# Substitutions in a minibinder against anthranilate synthase component 2

Target, anthranilate synthase component 2 from Rhodymeniophycidae: MILIIDNYDSFTQNLAQYIGELKCRPIIIRNDEISIDKIQQIQPSHIIISPGPGEPQHSGNCLEVIKHYAQILPILGICLGHQGIGYQYGAKIKSINKPMHGKLSKVIHNEEDIFSNIPNPLTANRYHSLIIDNYNLPEDLEITAWTSDGTIMGCRHKKYKLLRGIQFHPESLWTQDGKNILRNFISL

Starting minibinder, 64 residues: NEEEIQRLIRELVRIFMEAYAKSDPEEALMEAIRYIFRVRKRISFRAEKRLREAASELREKYLQ

Backbone model:
């Protein structure tokens, strides 16, 4: 059973659709309705933190979930969720001069973890105005994917191996191998 | 040590320049990024940070 924490994202159902196609049962709960107690009742095998508007520090209960479950369950943060992982562990979140509105970028990745057997580079759909700042990135976070423009497109905690995020949208039809990235994650 | 870091930076720049001579700065930066991923398991956090800074300087100089 895969818990999707919804940050009020327009495409959360696409994400749930892909999880269902991968033969897993998605459960969607809004970021302000989720709690540690509810997660303990649900007993999910994985947690996905959805994209969404705004800043990661204002994403309901997502940061508490990340902190509590970082060493307990596999977590994948997508876009806003990825930024939340960065923020929780000391990275700065900054705005970009020209927000991405569904633009495609080539992403170079490390071919490990969720990127196992994924084409390199991959073409990914970007839809965001905020990024994890590469400047003074905390030592406990590693970069797992980049674009040539210097944007961090993926991160992972070096010690909490269950915790990773991606800036791009694997649930988009325009992201090459996005469903296979999700398959790699749920196979953890 | 600083000598090994400088050797790594020289190799990064060489890889970038070879790719830049044959194509465009975006492709050359992707090759530089691939190099960083190839070596980072064998180098310190400080060395990796220095390589990321060098790649940023190449981006600022050659990519607009």
């Amino acid at each position: 059973m895969i818990l999707i924490i919804d940050n009020y994202d327009s495409f959360t159902q696409n994400l749930a659709q892909y999880i269902g196609e991968l033969k897993c049962r998605p459960i969607i709960i809004r970021n302000d309705e989720i709690s540690i107690d509810k997660i303990q009742q649900i007993q999910p095998s994985h947690i996905i933190i959805s994209p969404g508007p705004g800043e990661p520090q204002h994403s309901g209960n997502c940061l508490e979930v990340i902190k509590h479950y970082a060493q307990i369950l596999p977590i994948l943060g997508i876009c806003l969720g990825h930024q939340g992982i960065g923020y929780q562990y000391g990275a700065k979140i900054k705005s970009i001069n020209k927000p991405m509105h569904g633009k495609l970028s080539k992403v170079i990745h490390n071919e490990e973890d969720i990127f196992s057997n994924i084409p390199n580079p991959l073409t990914a759909n970007r839809y965001h105005s905020l990024i994890i700042d590469n400047y003074n990135l905390p030592e406990d976070l590693e970069i797992t994917a980049w674009t040539s423009d210097g944007t961090i497109m993926g991160c992972r905690h070096k010690k909490y191996k269950l915790l990773r995020g991606i800036q791009f949208h694997p649930e988009s039809l325009w992201t090459q191998d996005g469903k296979n990235i999700l398959r790699n994650f749920i196979s953890l | 040590n600083e000598e090994e870091i400088q050797r790594l930076i020289r190799e990064l720049v060489r890889i970038f320049m070879e790719a830049y001579a044959k194509s465009d700065p975006e492709e050359a930066l992707m090759e530089a990024i691939r190099y960083i991923f190839r070596v980072r398991k064998r180098i310190s956090f400080r060395a990796e940070k220095r390589l990321r800074e060098a790649a940023s300087e190449l981006r600022e100089k050659y990519l607009q």

## The site

The site comprised the target strands bearing Lys106, Ile108 and Glu142 through Trp146, with their adjoining loops. Binder helix 2 lay against the strands, while helix 3 reached target Asn134, Glu139, Trp146 and Asp149. All structures and outcomes described here were computed, and none was measured in an experiment.

Each trial was compared with the baseline, the best design up to that point. Substitutions were made only in the binder, and residues are the binder's unless marked as the target's.

## Helix 2 and the end of helix 3

Trial 1 changed Arg34 to Phe and Phe37 to Leu, after which the complex was predicted to be far less stable. Both original residues had touched target Ile108, and Phe37 also covered target His109, Asn110, Thr144 and Trp146. The variant could not be placed reliably, and neither substitution could be blamed alone.

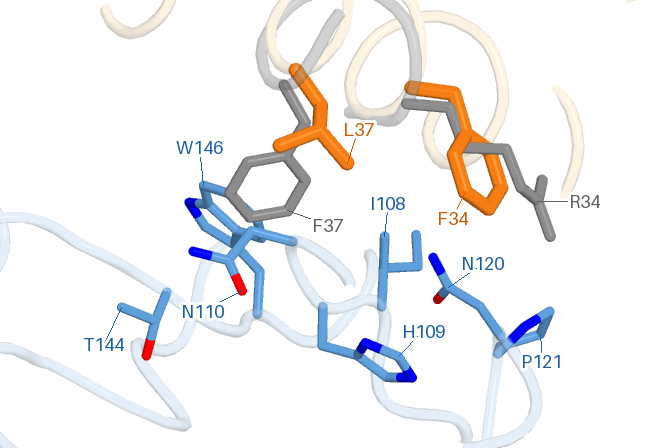
Arg34 to Phe and Phe37 to Leu near target Ile108 and Trp146, with old side chains gray, new ones orange and target residues blue. Throughout, dashed lines are the polar contacts of just the one model drawn; the discussion ignores those that don't recur across predictions.

In trial 2, Arg59 to Ile moved modelled binding sharply downward. The arginine had rested against target Asp149 and Gly150. No dependable binding arrangement emerged to show what isoleucine did there.

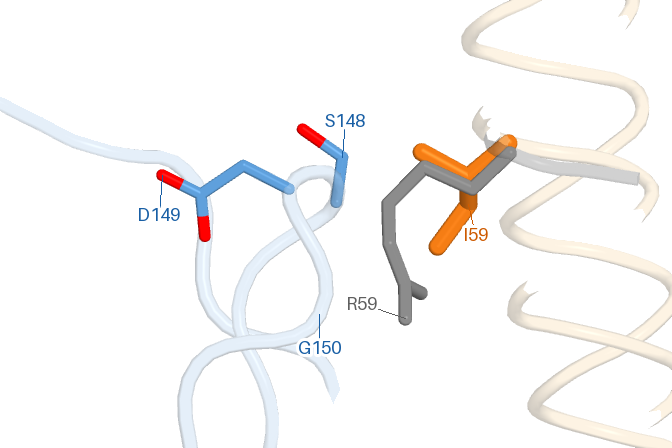
Arg59 to Ile beside target Ser148, Asp149 and Gly150.

In trial 3, Lys41 to Glu left a weaker predicted binder. A salt bridge to target Glu112 gave way to two neighbouring negative charges, whose repulsion probably contributed to the loss.

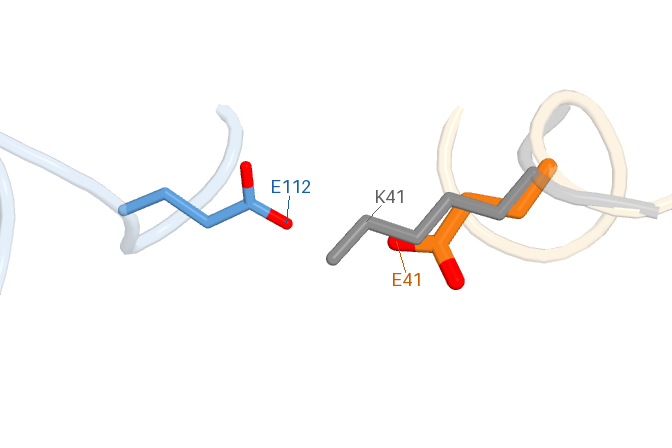
Lys41 to Glu beside target Glu112.

Following Leu29 to Tyr and Arg34 to Trp in trial 4, the computed complex was much less stable. Leu29 had grazed target Ser148, and Arg34 had lain on target Ile108. The larger rings may have been hard to accommodate, but the structure was too uncertain to tell.

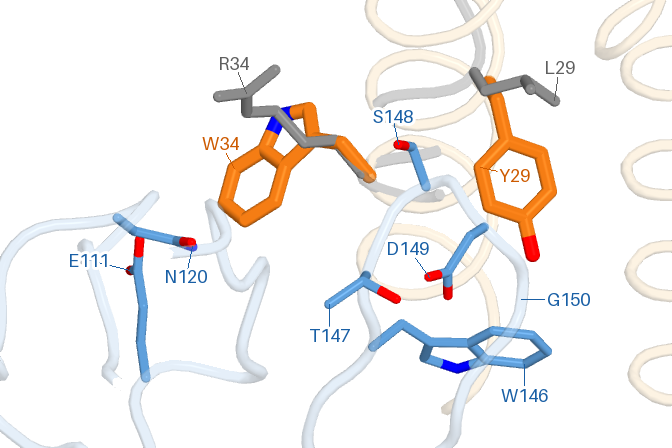
Leu29 to Tyr and Arg34 to Trp, overlaid on the earlier design's pose, near target Asn120, Trp146 and Ser148.

Trial 5 changed Glu26 to Pro and Arg34 to Gln, and predicted binding fell steeply. The original residues had brushed target Ser148 and packed against target Ile108, respectively. The variant had no trustworthy placement, leaving the cause unresolved.

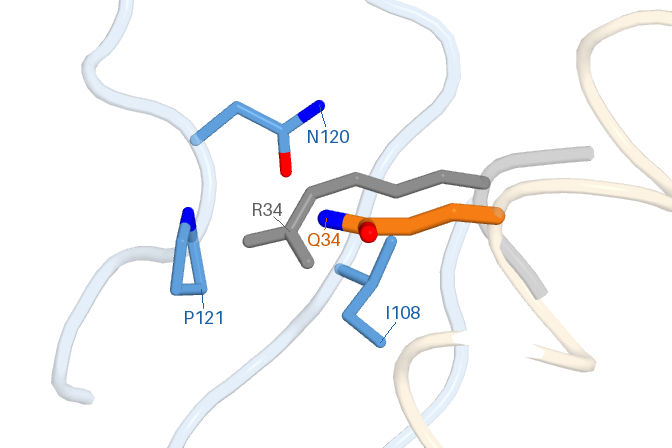
Arg34 to Gln near target Ile108, Asn120 and Pro121.

In trial 6, Arg34 to Lys and Arg40 to Tyr gave a binder expected to be far weaker. Arg40 had formed a salt bridge with target Glu142 and a hydrogen bond to the backbone of target Ile143. Although position 34 kept its charge, the new contacts could not be assigned with confidence.

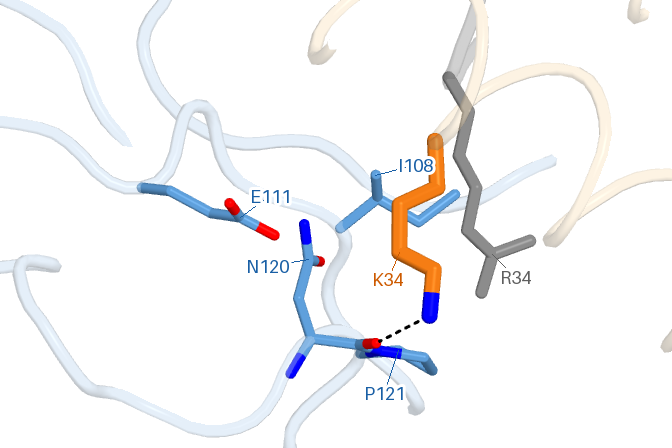
Arg34 to Lys near target Ile108, Glu111 and Pro121.

Following Arg59 to Lys in trial 7, the modelled complex was far less stable, with no well-defined orientation. Positive charge alone apparently could not replace arginine beside target Asp149 and Gly150 in this design.

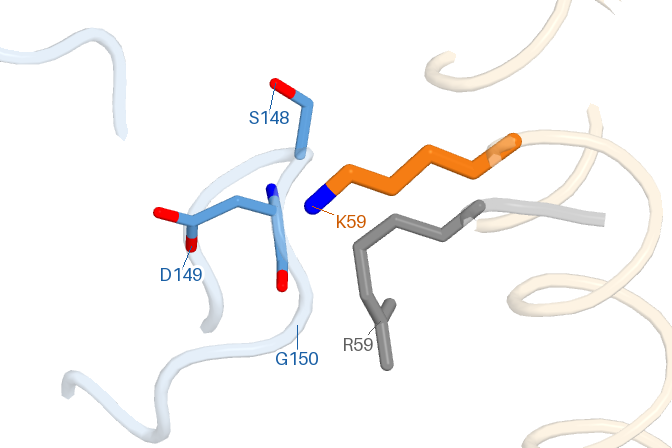
Arg59 to Lys beside target Ser148, Asp149 and Gly150.

## The surface around target Ile108 and Trp146

In trial 8, Phe37 to Ile and Arg40 to Gln moved computed binding downward. Ile37 kept target Ile108, His109 and Asn110 within reach, but lost target Thr144 and Trp146. Gln40 retained the backbone hydrogen bond without the salt bridge, and Met30 gained a contact with target Pro121. The starting design remained the baseline.

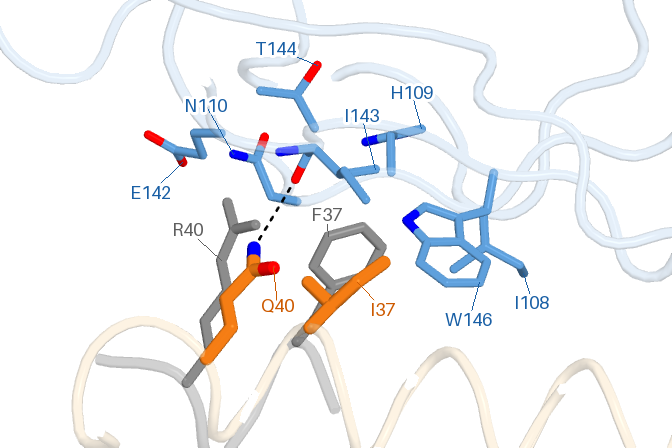
Phe37 to Ile and Arg40 to Gln near target Ile108, Glu142, Ile143 and Trp146.

In trial 9, Ile33 to Met and Arg40 to Gln produced a stronger predicted binder, which became the baseline. Met33 preserved the packing against target Ile108 and Trp146 and extended to target Thr147 and Ser148, while Leu29 settled against that serine. Gln40 again kept only the backbone hydrogen bond. The longer, flexible methionine plausibly fitted this surface better, although neither substitution was tested alone.

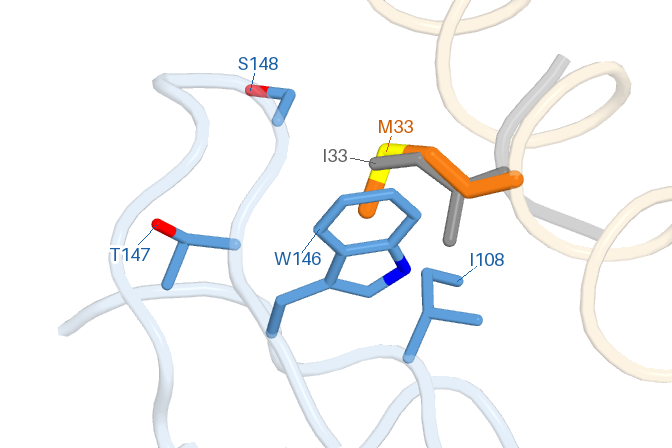
Ile33 to Met near target Ile108, Trp146, Thr147 and Ser148.

Following Met30 to Phe and Ala55 to Leu in trial 10, the complex was predicted to be more stable, and both were carried forward. Phe30 kept target Lys106 and Ile108 and added target Pro121 and Ser148. Leu55 reached target Trp146, whereas alanine had made no lasting contact. Together, the added packing appeared to outweigh the loss of two polar contacts: the Glu26 hydrogen bond to target Ser148 and the Glu27 salt bridge to target Lys106.

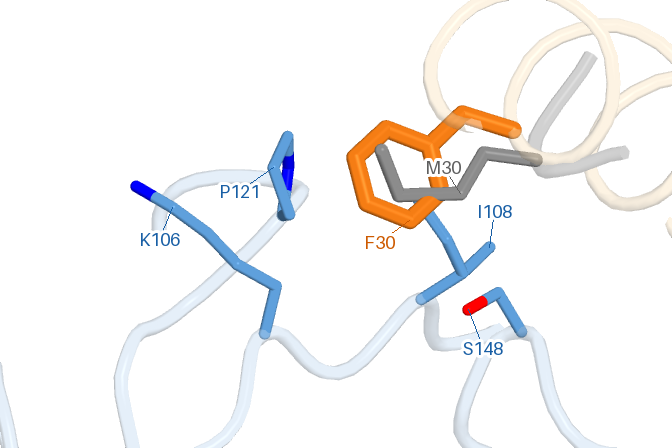
Met30 to Phe near target Lys106, Ile108, Pro121 and Ser148.

In trial 11, Glu26 to Leu moved modelled binding neither appreciably up nor down, and it was not retained. Both side chains only skimmed target Ser148, and Phe30 lost its contact with that residue at little apparent cost.

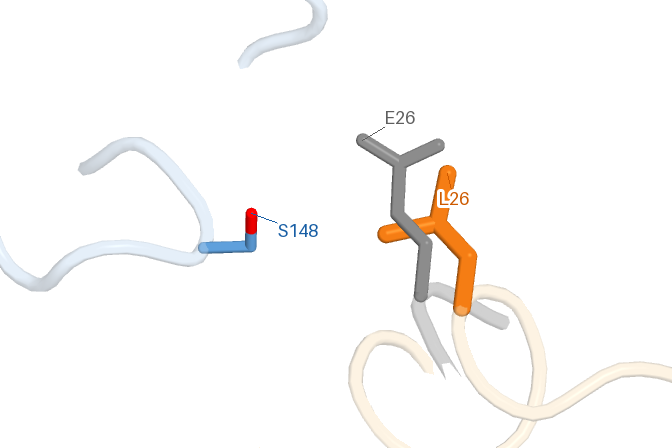
Glu26 to Leu beside target Ser148.

In trial 12, Glu26 to Pro and Phe37 to Tyr left a much weaker predicted binder. Phe37 had spanned the patch between target Ile108 and Trp146, but the variant found no convincing position. Burying a hydroxyl or constraining the helix with proline could each have been costly, though no contacts established either explanation.

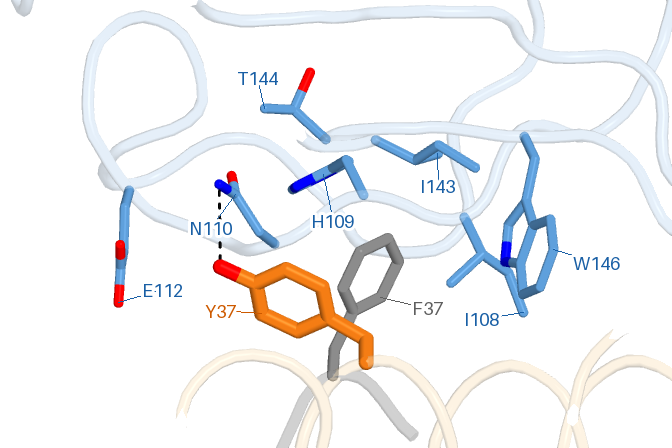
Phe37 to Tyr near target Ile108, Asn110, Thr144 and Trp146.

## The target's Asp149 loop and neighbouring strands

Following Arg59 to Ile in trial 13, the computed complex was far more stable and became the baseline. Ile59 kept a contact with target Asp149 but gave up the arginine's packing and backbone hydrogen bond at target Ser148. Glu26 now packed against and hydrogen-bonded to that serine, and Glu48 formed a salt bridge with target Lys158. Leu29, Met33 and Arg52 lost contacts with target Ser148, Thr147 and Ile143, respectively.

The same substitution had fared very poorly in trial 2. The intervening changes at positions 30, 33, 40 and 55 may have anchored the binder well enough to make the arginine dispensable, though the contacts did not fully explain the reversal.

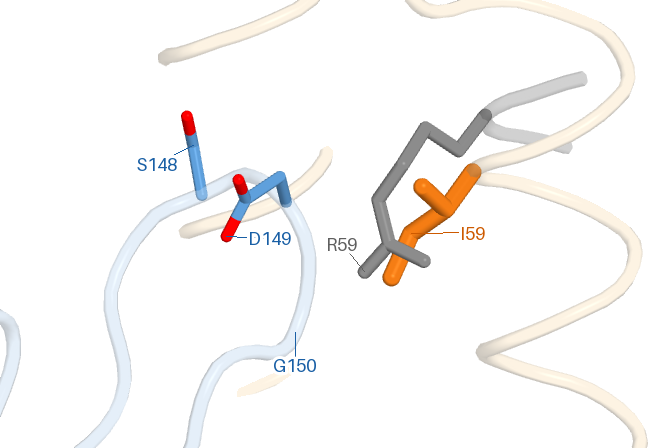
Arg59 to Ile beside target Ser148, Asp149 and Gly150.

In trial 14, Gln40 to Ile left predicted binding about level, and the baseline was unchanged. Isoleucine made no persistent contact, suggesting that the hydrogen bond to the backbone of target Ile143 contributed little here.

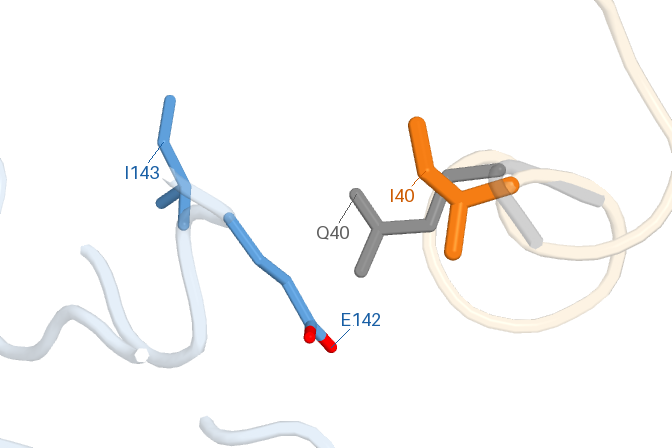
Gln40 to Ile beside target Glu142 and Ile143.

In trial 15, Phe37 to Thr and Ile59 to Gln yielded a binder expected to be far weaker. The small threonine retained only target Asn110 and Trp146, and Gln59 left target Asp149 for a glancing contact with target Ser148. Glu26 and Phe30 both lost that serine. New contacts from Met33, Gln40 and Arg52 evidently did not compensate.

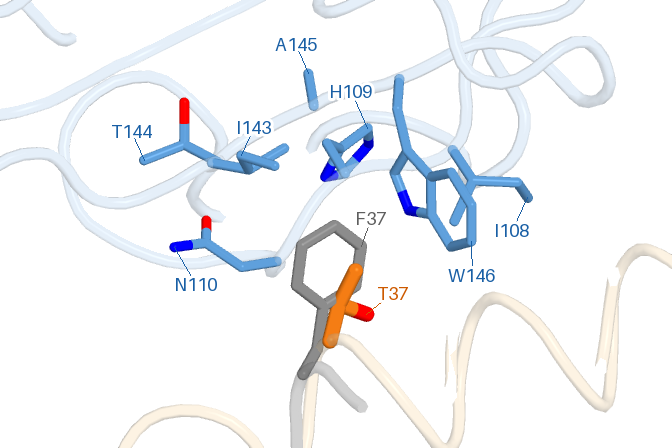
Phe37 to Thr near target Ile108, Asn110, Thr144 and Trp146.

Following Met33 to Leu in trial 16, the modelled complex was much less stable. Leucine still touched target Ile108 and Trp146 but missed target Ser148. Ile36 and Leu55 came away from target Trp146, and Ile59 from target Asp149, although Leu29 and Arg52 gained contacts. Because leucine and the original isoleucine are both branched, an unbranched chain may have let the helices seat more closely.

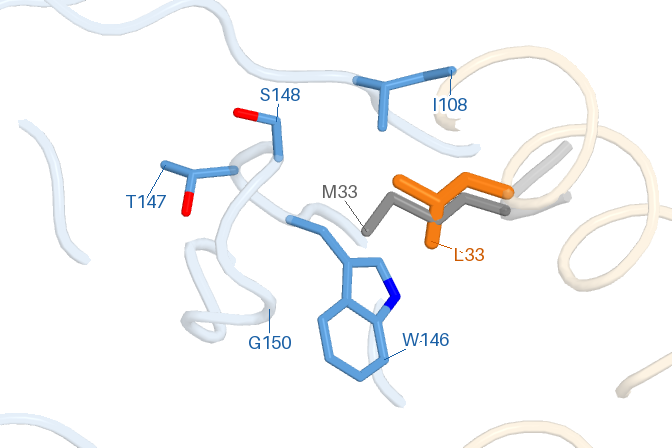
Met33 to Leu near target Ile108, Trp146 and Ser148.

## The flanks at target Asn136 and Lys106

Trial 17 changed Glu48 to Tyr and Lys49 to Ala, and computed binding scarcely moved, so neither was kept. The salt bridge to target Lys158 and hydrogen bond to target Asn136 disappeared. Tyr48 took over from Gln40 in bonding to the backbone of target Ile143, while Arg52 gained contacts with target Trp146 and the backbone of target Asn134. These exchanges may have roughly cancelled.

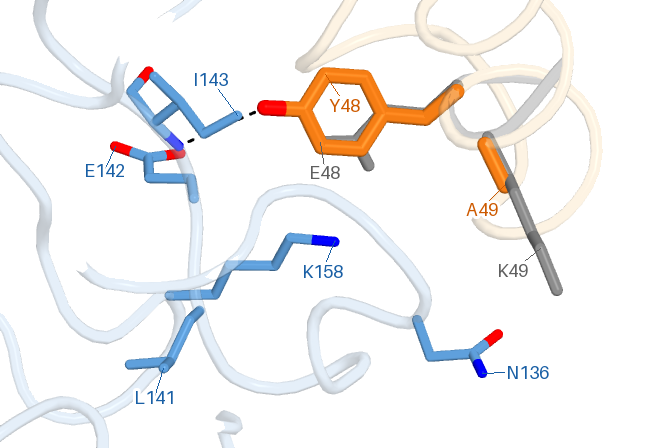
Glu48 to Tyr and Lys49 to Ala near target Asn136, Ile143 and Lys158.

In trial 18, Tyr20 to Lys and Phe30 to Arg left a far weaker predicted binder. Arg30 kept target Ile108 and Pro121 but lost target Lys106 and Ser148, perhaps because a positive charge was unwelcome near that lysine. Position 20, in helix 1, had no sustained target contact in either form, although an effect on the binder's fold could not be excluded.

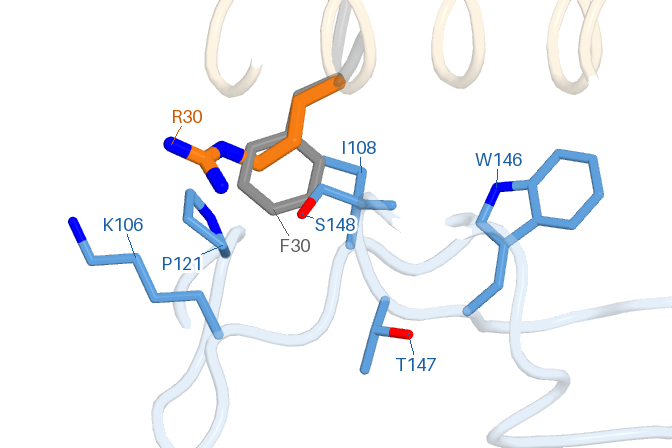
Phe30 to Arg near target Lys106, Ile108, Pro121 and Ser148.

## The whole interface

The best design overall came from trial 13: NEEEIQRLIRELVRIFMEAYAKSDPEEALFEAMRYIFRVQKRISFRAEKRLREALSELIEKYLQ

It carried Met30 to Phe, Ile33 to Met, Arg40 to Gln, Ala55 to Leu and Arg59 to Ile. Its interface was modelled with confidence, and its predicted binding was far better than that of the starting design.

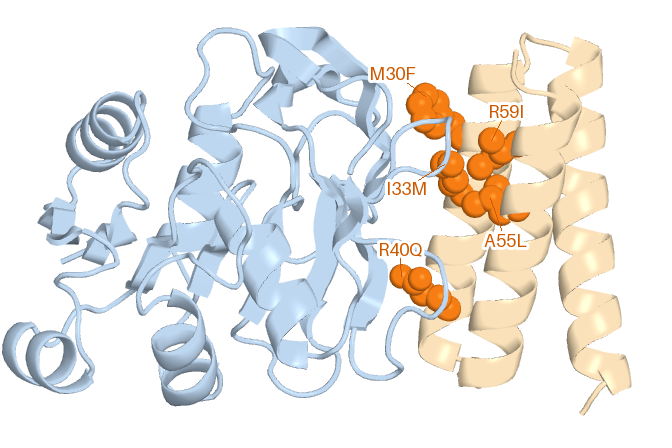
The final complex, with the target pale blue, the binder pale orange and side chains that differ from the start as orange spheres.

The predictions favored broad hydrophobic coverage of target Ile108 and Trp146, with phenylalanine at positions 30 and 37, unbranched methionine at 33 and leucine at 55. They also favored a positive residue at 41, facing target Glu112. At position 59, beside target Asp149, arginine was preferred in the starting design and isoleucine once the other substitutions were present. Positions 26, 40, 48 and 49 tolerated some changes.

The predictions disfavored leucine at 33 and a negative charge at 41. Every variant that replaced Arg34 or Phe37, or introduced Pro26 or Arg30, also fared worse, although each carried a second substitution, so those cautions are less certain.